# Side-chain swaps in a minibinder against a nucleotidyl transferase domain protein

The target is a polymerase nucleotidyl transferase domain-containing protein from Bacillota.

Target sequence: MENYTNLLEKLIPELVRIFQGSITSIILYGSVARGTQTEESDIDIAVLVGSYTKEMHEQMTDLVVDLELEYDKVLSVLLIDYDKFTEWENGSYCIKGGLRYLLHYIG

Starting binder sequence: EAMKMLLFLLPIARMLQTASEEKKQEFLAKLEKVLEAVEKSGGGLTMNQVMQMVINAVKEVFGQSGKRAVEDAEAVKNN

Co-folded model of the target and the binder:
Amino acid sequence: MENYTNLLEKLIPELVRIFQGSITSIILYGSVARGTQTEESDIDIAVLVGSYTKEMHEQMTDLVVDLELEYDKVLSVLLIDYDKFTEWENGSYCIKGGLRYLLHYIG
Amino acid sequence: EAMKMLLFLLPIARMLQTASEEKKQEFLAKLEKVLEAVEKSGGGLTMNQVMQMVINAVKEVFGQSGKRAVEDAEAVKNN
């Protein structure tokens, strides 16, 4: 069984436990999602969440570190603001909305 | 359509999480110019054209250190 599959099977239920009803979607992306991964590839996850506390974020950070150590993998988890994403998704200018979201993410 | 743009932006956001503040500000300046061009176009730019402009900005600011993000973003754009 693939090492990243075992990691994901542990990660997902724990994310749901930490964020509970605030999680809308969990998205796998990057080389693992495309099936072009090597043993050295990072595992890239985006979590679309609504409101969450600092404690929930800290719990997620601790979980990520533990799983990275257990499976000897680099695990990247991005928290994506669901409200900002829905504004963007529902807008008629998807391109402009996406760029504005990225600007808010770095700023 | 919105999902494609999100998938395109994710590897770029990942790259930015570890970028220096200096590189973030350089990239922000270029991204503002892309947004300005999109607004001035009045819908005349396609999604792929905008994606390519963003990819070019990554290359200009990050060079080799942005290679992974460019590869991942190009894969989404071309799919």

All structures and binding outcomes here are computed predictions, and none is an experimental measurement.

## Helices 1 and 2 and the N-terminus

The first variant puts valine in place of the binder's Arg14 and methionine in place of its Val38, and ranks far lower than the starting design. In that design, Arg14 on helix 1 forms a salt bridge with target Asp44, and Val38 on helix 2 rests against target Ile95. The variant cannot be placed reliably, perhaps because valine cannot pair with the aspartate. The starting design remains the template, the best design so far.

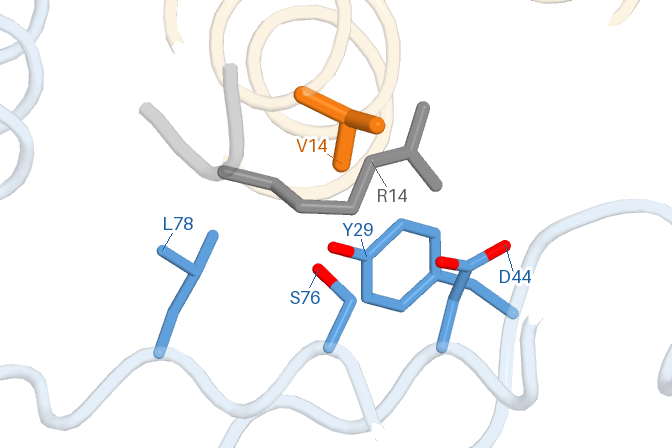
Valine in place of Arg14 near target Asp44 and Ser76, with the old side chain gray, the new one orange and target residues blue. The close-ups each come from a single predicted structure, whose polar contacts are dashed; the text counts only contacts that most of the models share.

Isoleucine in place of Glu1, with valine in place of Met3, gives a predicted loss. In the template, Glu1 meets target Cys94 and Met3 only grazes target Ile27. The variant's binding pose is uncertain, which such sparse contacts do not explain.

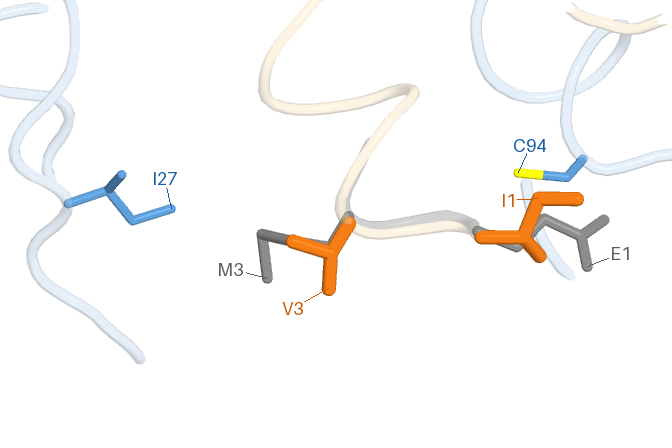
Isoleucine in place of Glu1 and valine in place of Met3, with target Ile27 and Cys94.

With methionine in place of Ala13 and lysine in place of Leu28, the modelled interaction gets much stronger. Ala13 touches only target Tyr105, whereas methionine also reaches target Ile80 and Tyr101, and its backbone hydrogen-bonds to Tyr105. On helix 2, Lys28 gives up target Leu103, keeps Ile106 and hydrogen-bonds to the backbone of Gly107. The flexible methionine plausibly fills space that alanine leaves empty, though neither swap is tested alone. Both enter the template.

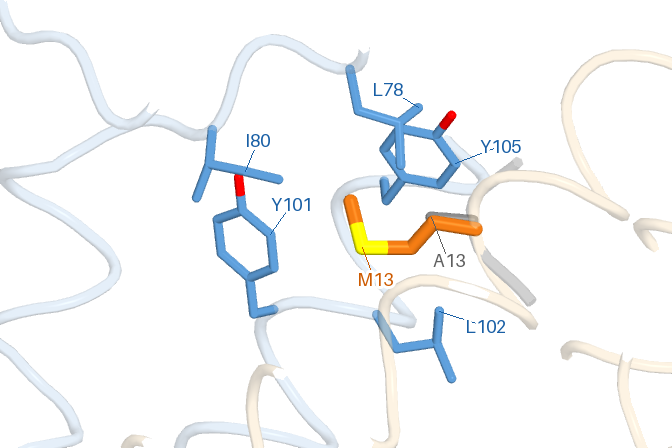
Methionine in place of Ala13, with target Ile80, Tyr101 and Tyr105.

Phenylalanine in place of Leu31 and tyrosine in place of Glu39, both on helix 2, score below the new template. Phe31 adds target Leu99 to the existing contacts with Leu102 and Leu103. Tyr39 lies against target Lys96, but glutamate's salt bridge to target Arg100 is gone, and its loss may outweigh the extra packing.

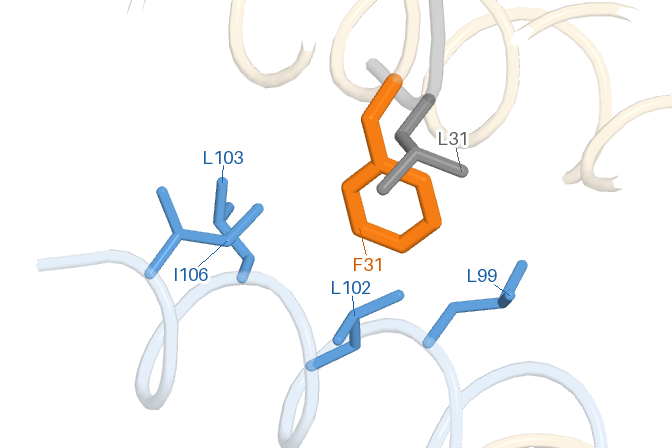
Phenylalanine in place of Leu31, with target Leu99, Leu102 and Leu103.

## Helix 1 and the contacts from helices 3 and 4

A variant with lysine in place of Leu10 and isoleucine in place of Met47 is a much poorer predicted binder. Leu10 normally sits among target Tyr29, Ala46 and Ile80, while Met47 on helix 3 touches target Cys94 and Ile95. No dependable pose emerges, but a charge in Leu10's largely nonpolar site is a likely liability.

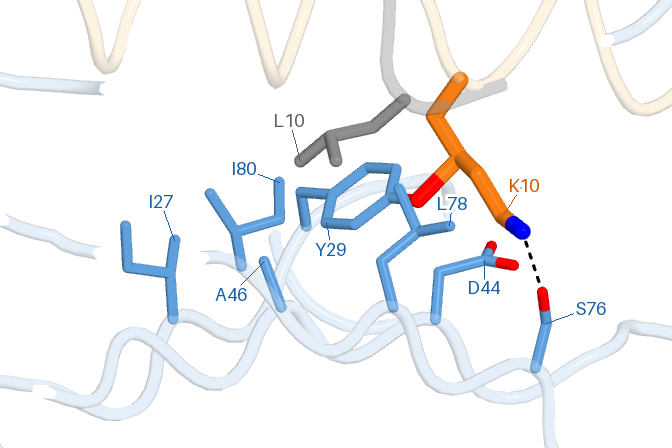
Lysine in place of Leu10, with target Tyr29, Ala46 and Ile80.

Tyrosines in place of both Ala2 and Leu9 rank lower than the template. Ala2 touches target Phe85 and Glu89, whereas Tyr2 finds no lasting partner. Tyr9 keeps target Gly98 and Leu102 and adds Ile95, which the binder's Val38 loses. The larger rings appear to redistribute packing without improving it.

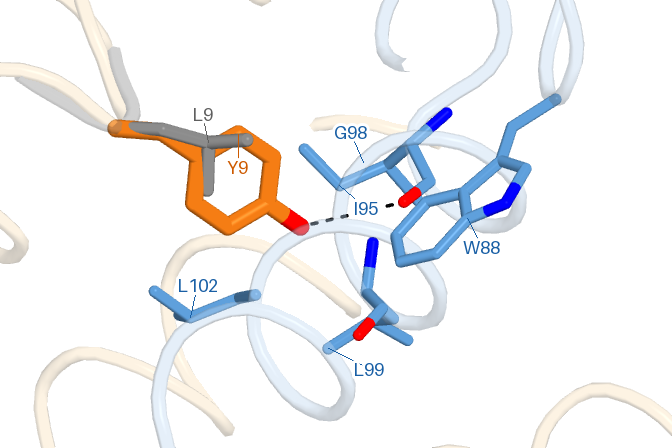
Tyrosine in place of Leu9, with target Ile95, Gly98 and Leu102.

Tryptophans in place of Val50 on helix 3 and Asp72 on helix 4 bring a large predicted loss. Trp50 meets target Ile95 and Leu99, just as valine does. Trp72 trades a salt bridge with target Arg34 for contact with target Tyr29, Gly30 and Asp44, and the binder's Pro11 leaves that tyrosine. Both crowding and the missing charge pair may contribute.

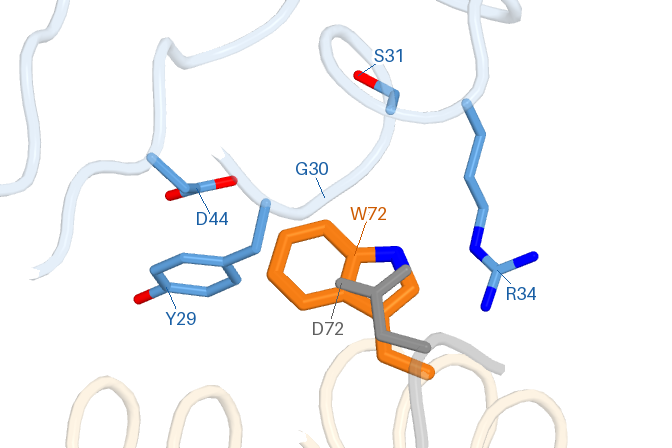
Tryptophan in place of Asp72, with target Tyr29, Gly30, Arg34 and Asp44.

Tryptophan in place of Leu10, together with phenylalanine in place of Met13, scores far below the template. The original side chains lie about a helical turn apart, and both touch target Ile80. Rigid rings may be too bulky for this shared patch, although the modelled complex is too uncertain to show it.

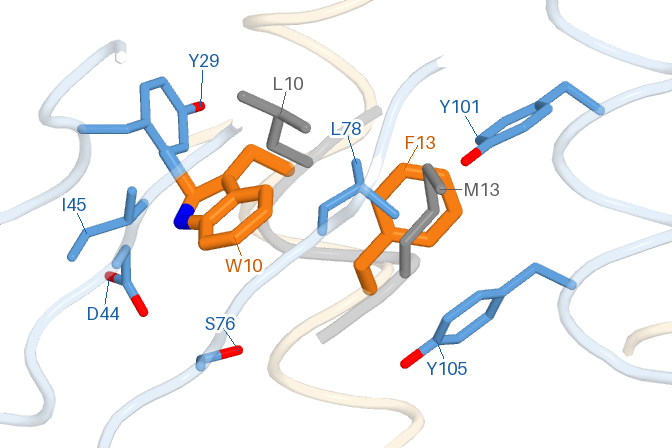
Tryptophan in place of Leu10 and phenylalanine in place of Met13, with target Tyr29, Leu78, Tyr101 and Tyr105.

## The target's leucine and aspartate patches

With arginine in place of Leu31 as the only swap, the modelled interaction gets weaker. Arginine retains target Leu102 and Leu103, and adds packing and a hydrogen bond to the backbone at target Leu99. However, the binder's Met13 and Lys28 lose their hydrogen bonds to the target. A long, charged side chain among these leucines may disturb the neighbouring fit.

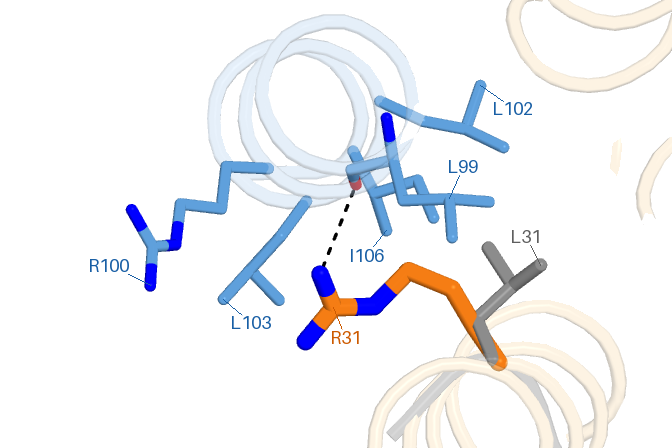
Arginine in place of Leu31, with target Leu99, Leu102 and Leu103.

Glutamates in place of Met47 and Arg68 make a poorer predicted binder. Glu47 stays against target Ile95 and hydrogen-bonds to the backbone of target Cys94. On helix 4, Arg68 forms salt bridges with target Asp42 and Asp44, but Glu68 holds no stable contact, as might be expected of an acid facing other acids.

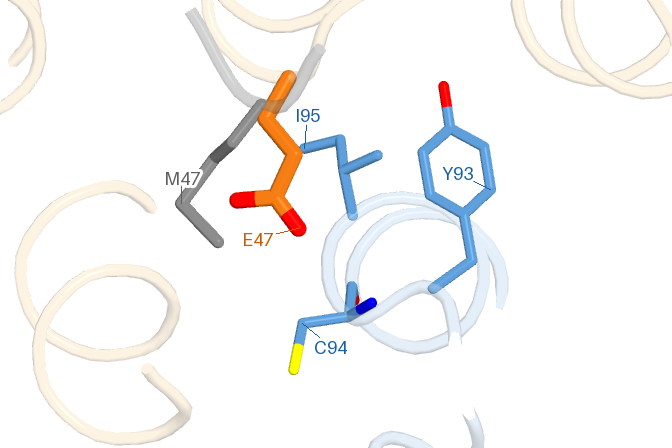
Glutamate in place of Met47, with target Tyr93, Cys94 and Ile95.

Serine in place of Arg68, on its own, ranks lower. The short, neutral side chain engages neither target aspartate. The binder's Arg14 picks up a salt bridge to target Asp42, as it does in the preceding variant, but apparently cannot make up for the missing arginine.

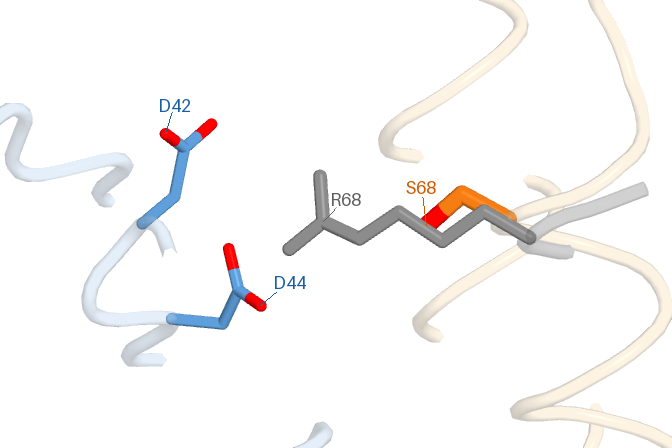
Serine in place of Arg68, with target Asp42 and Asp44.

Glutamate in place of Ile12 and glycine in place of Arg14 produce a large predicted loss. The template uses Ile12 to cover target Leu102 and Arg14 to pair with target Asp44. The variant has no trustworthy pose. Both interactions are probably lost, and glycine may also loosen helix 1.

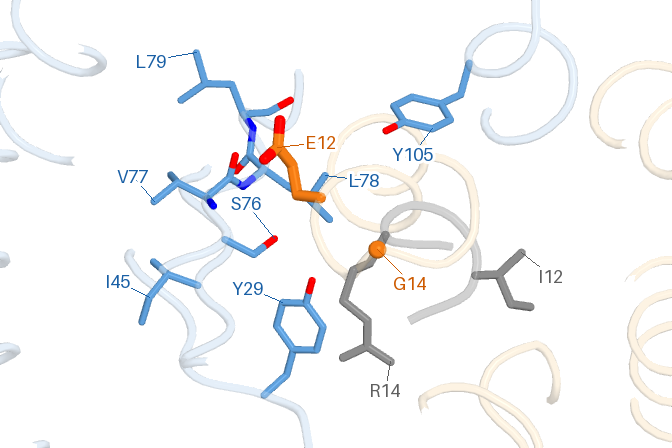
Glutamate in place of Ile12 and glycine in place of Arg14, laid onto the template's pose, with target Tyr29, Ser76, Leu78 and Tyr105.

## The two ends of helix 1

Serine in place of Ala2, with phenylalanine in place of Met5, scores about level with the template. Ser2 exchanges target Phe85 for Cys94 and gains a hydrogen bond to target Glu89. Phe5 keeps target Gly98 but shifts from Trp88 and Cys94 to Ile95 and Leu99. The binder's Leu6 and Leu9 shed contacts, so gains and losses may cancel. Neither swap is kept.

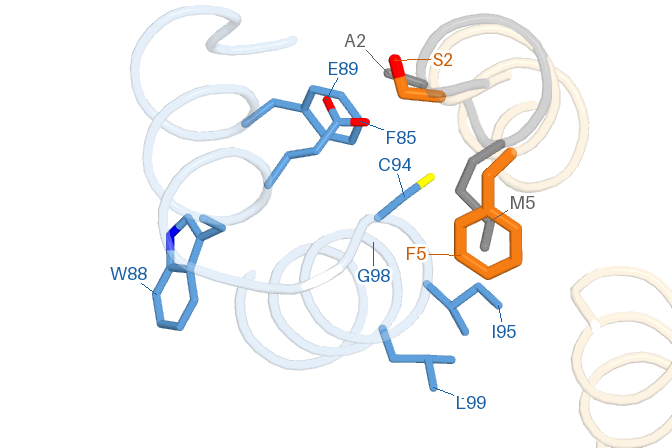
Serine in place of Ala2 and phenylalanine in place of Met5, with target Trp88, Glu89, Ile95 and Leu99.

Serine in place of Glu1 yields a predicted gain and joins the template. Either residue merely brushes target Cys94, and the binder's Met5 loses its contact with that cysteine. The contacts do not account for the improvement.

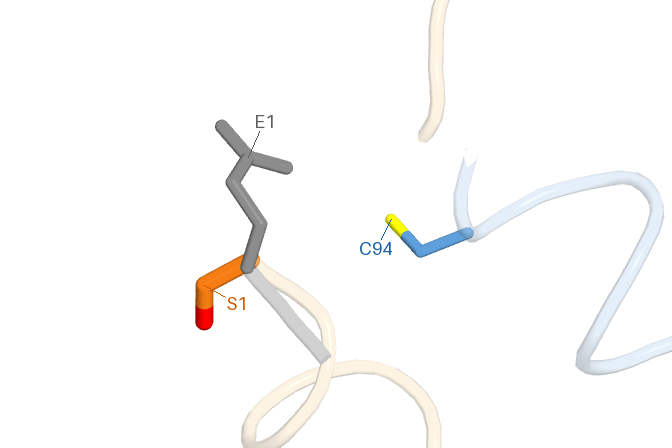
Serine in place of Glu1, with target Cys94.

Tyrosine in place of Leu16 and glutamate in place of Ala75 rank far lower than this template. Tyr16 keeps target Ile106 and hydrogen-bonds to its backbone, but leaves target Tyr105. Nearby, the binder's Met13 loses target Tyr101 and its hydrogen bond to Tyr105. Glu75 on helix 4 touches target Arg34 as alanine does, without forming a salt bridge. Disturbed packing around Met13 is one possible cause.

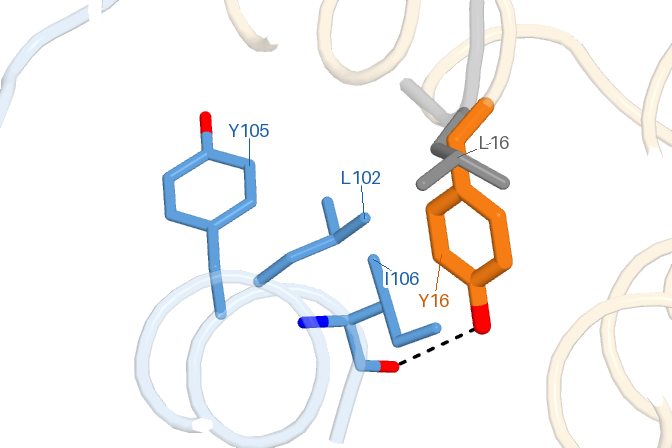
Tyrosine in place of Leu16, with target Leu102, Tyr105 and Ile106.

With tyrosines in place of Met13 and Met47, the modelled interaction gets much weaker. Tyr13 keeps target Ile80 and Tyr101 and gains Leu102, but loses Leu78 and Tyr105, including the hydrogen bond. Tyr47 adds target Tyr93 alongside Ile95. Together with the phenylalanine variant, this suggests that position 13 suits a flexible chain better than a ring, though both tests include a second swap.

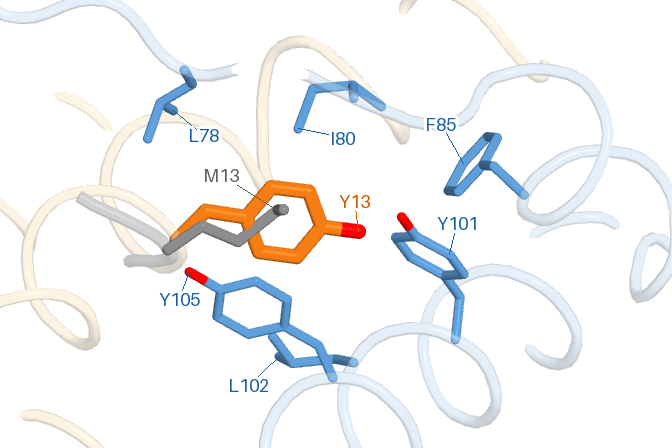
Tyrosine in place of Met13, with target Leu78, Ile80, Tyr101 and Tyr105.

## The interface as a whole

The best design carries serine in place of Glu1, methionine in place of Ala13 and lysine in place of Leu28. It ranks far higher than the start, and its interface is predicted with confidence.

Best design sequence: SAMKMLLFLLPIMRMLQTASEEKKQEFKAKLEKVLEAVEKSGGGLTMNQVMQMVINAVKEVFGQSGKRAVEDAEAVKNN

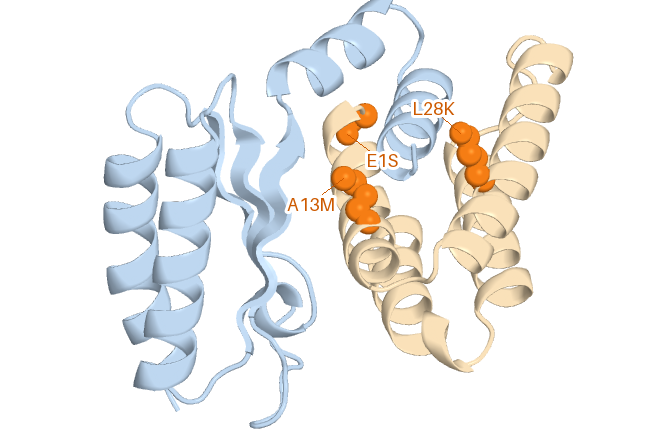
The whole complex, with the target pale blue, the binder pale orange and side chains that differ from the start as orange spheres.

The predictions favor a mostly aliphatic binding face. On helix 1, Leu10 fits against target Tyr29, Ala46 and Ile80, Met13 spans target Leu78, Ile80, Tyr101 and Tyr105, and Leu9, Ile12 and Leu16 follow the target helix from Gly98 to Ile106. The binder's Leu31, Val38, Met47 and Val50 extend this face across target Leu103, Leu99 and Ile95. At the margins, the models prefer a small, neutral serine at position 1 and, in company with Met13, a hydrogen-bonding lysine at 28.

They also favor complementary charges: Arg14 and Arg68 opposite the target's aspartates, Glu39 opposite target Arg100, and Asp72 opposite target Arg34. The changes to avoid are removing these pairs, placing charges in the nonpolar face, and enlarging its central residues into aromatic rings. Single swaps support this advice for Arg68 and Leu31, while the other cautions are inferred from paired swaps.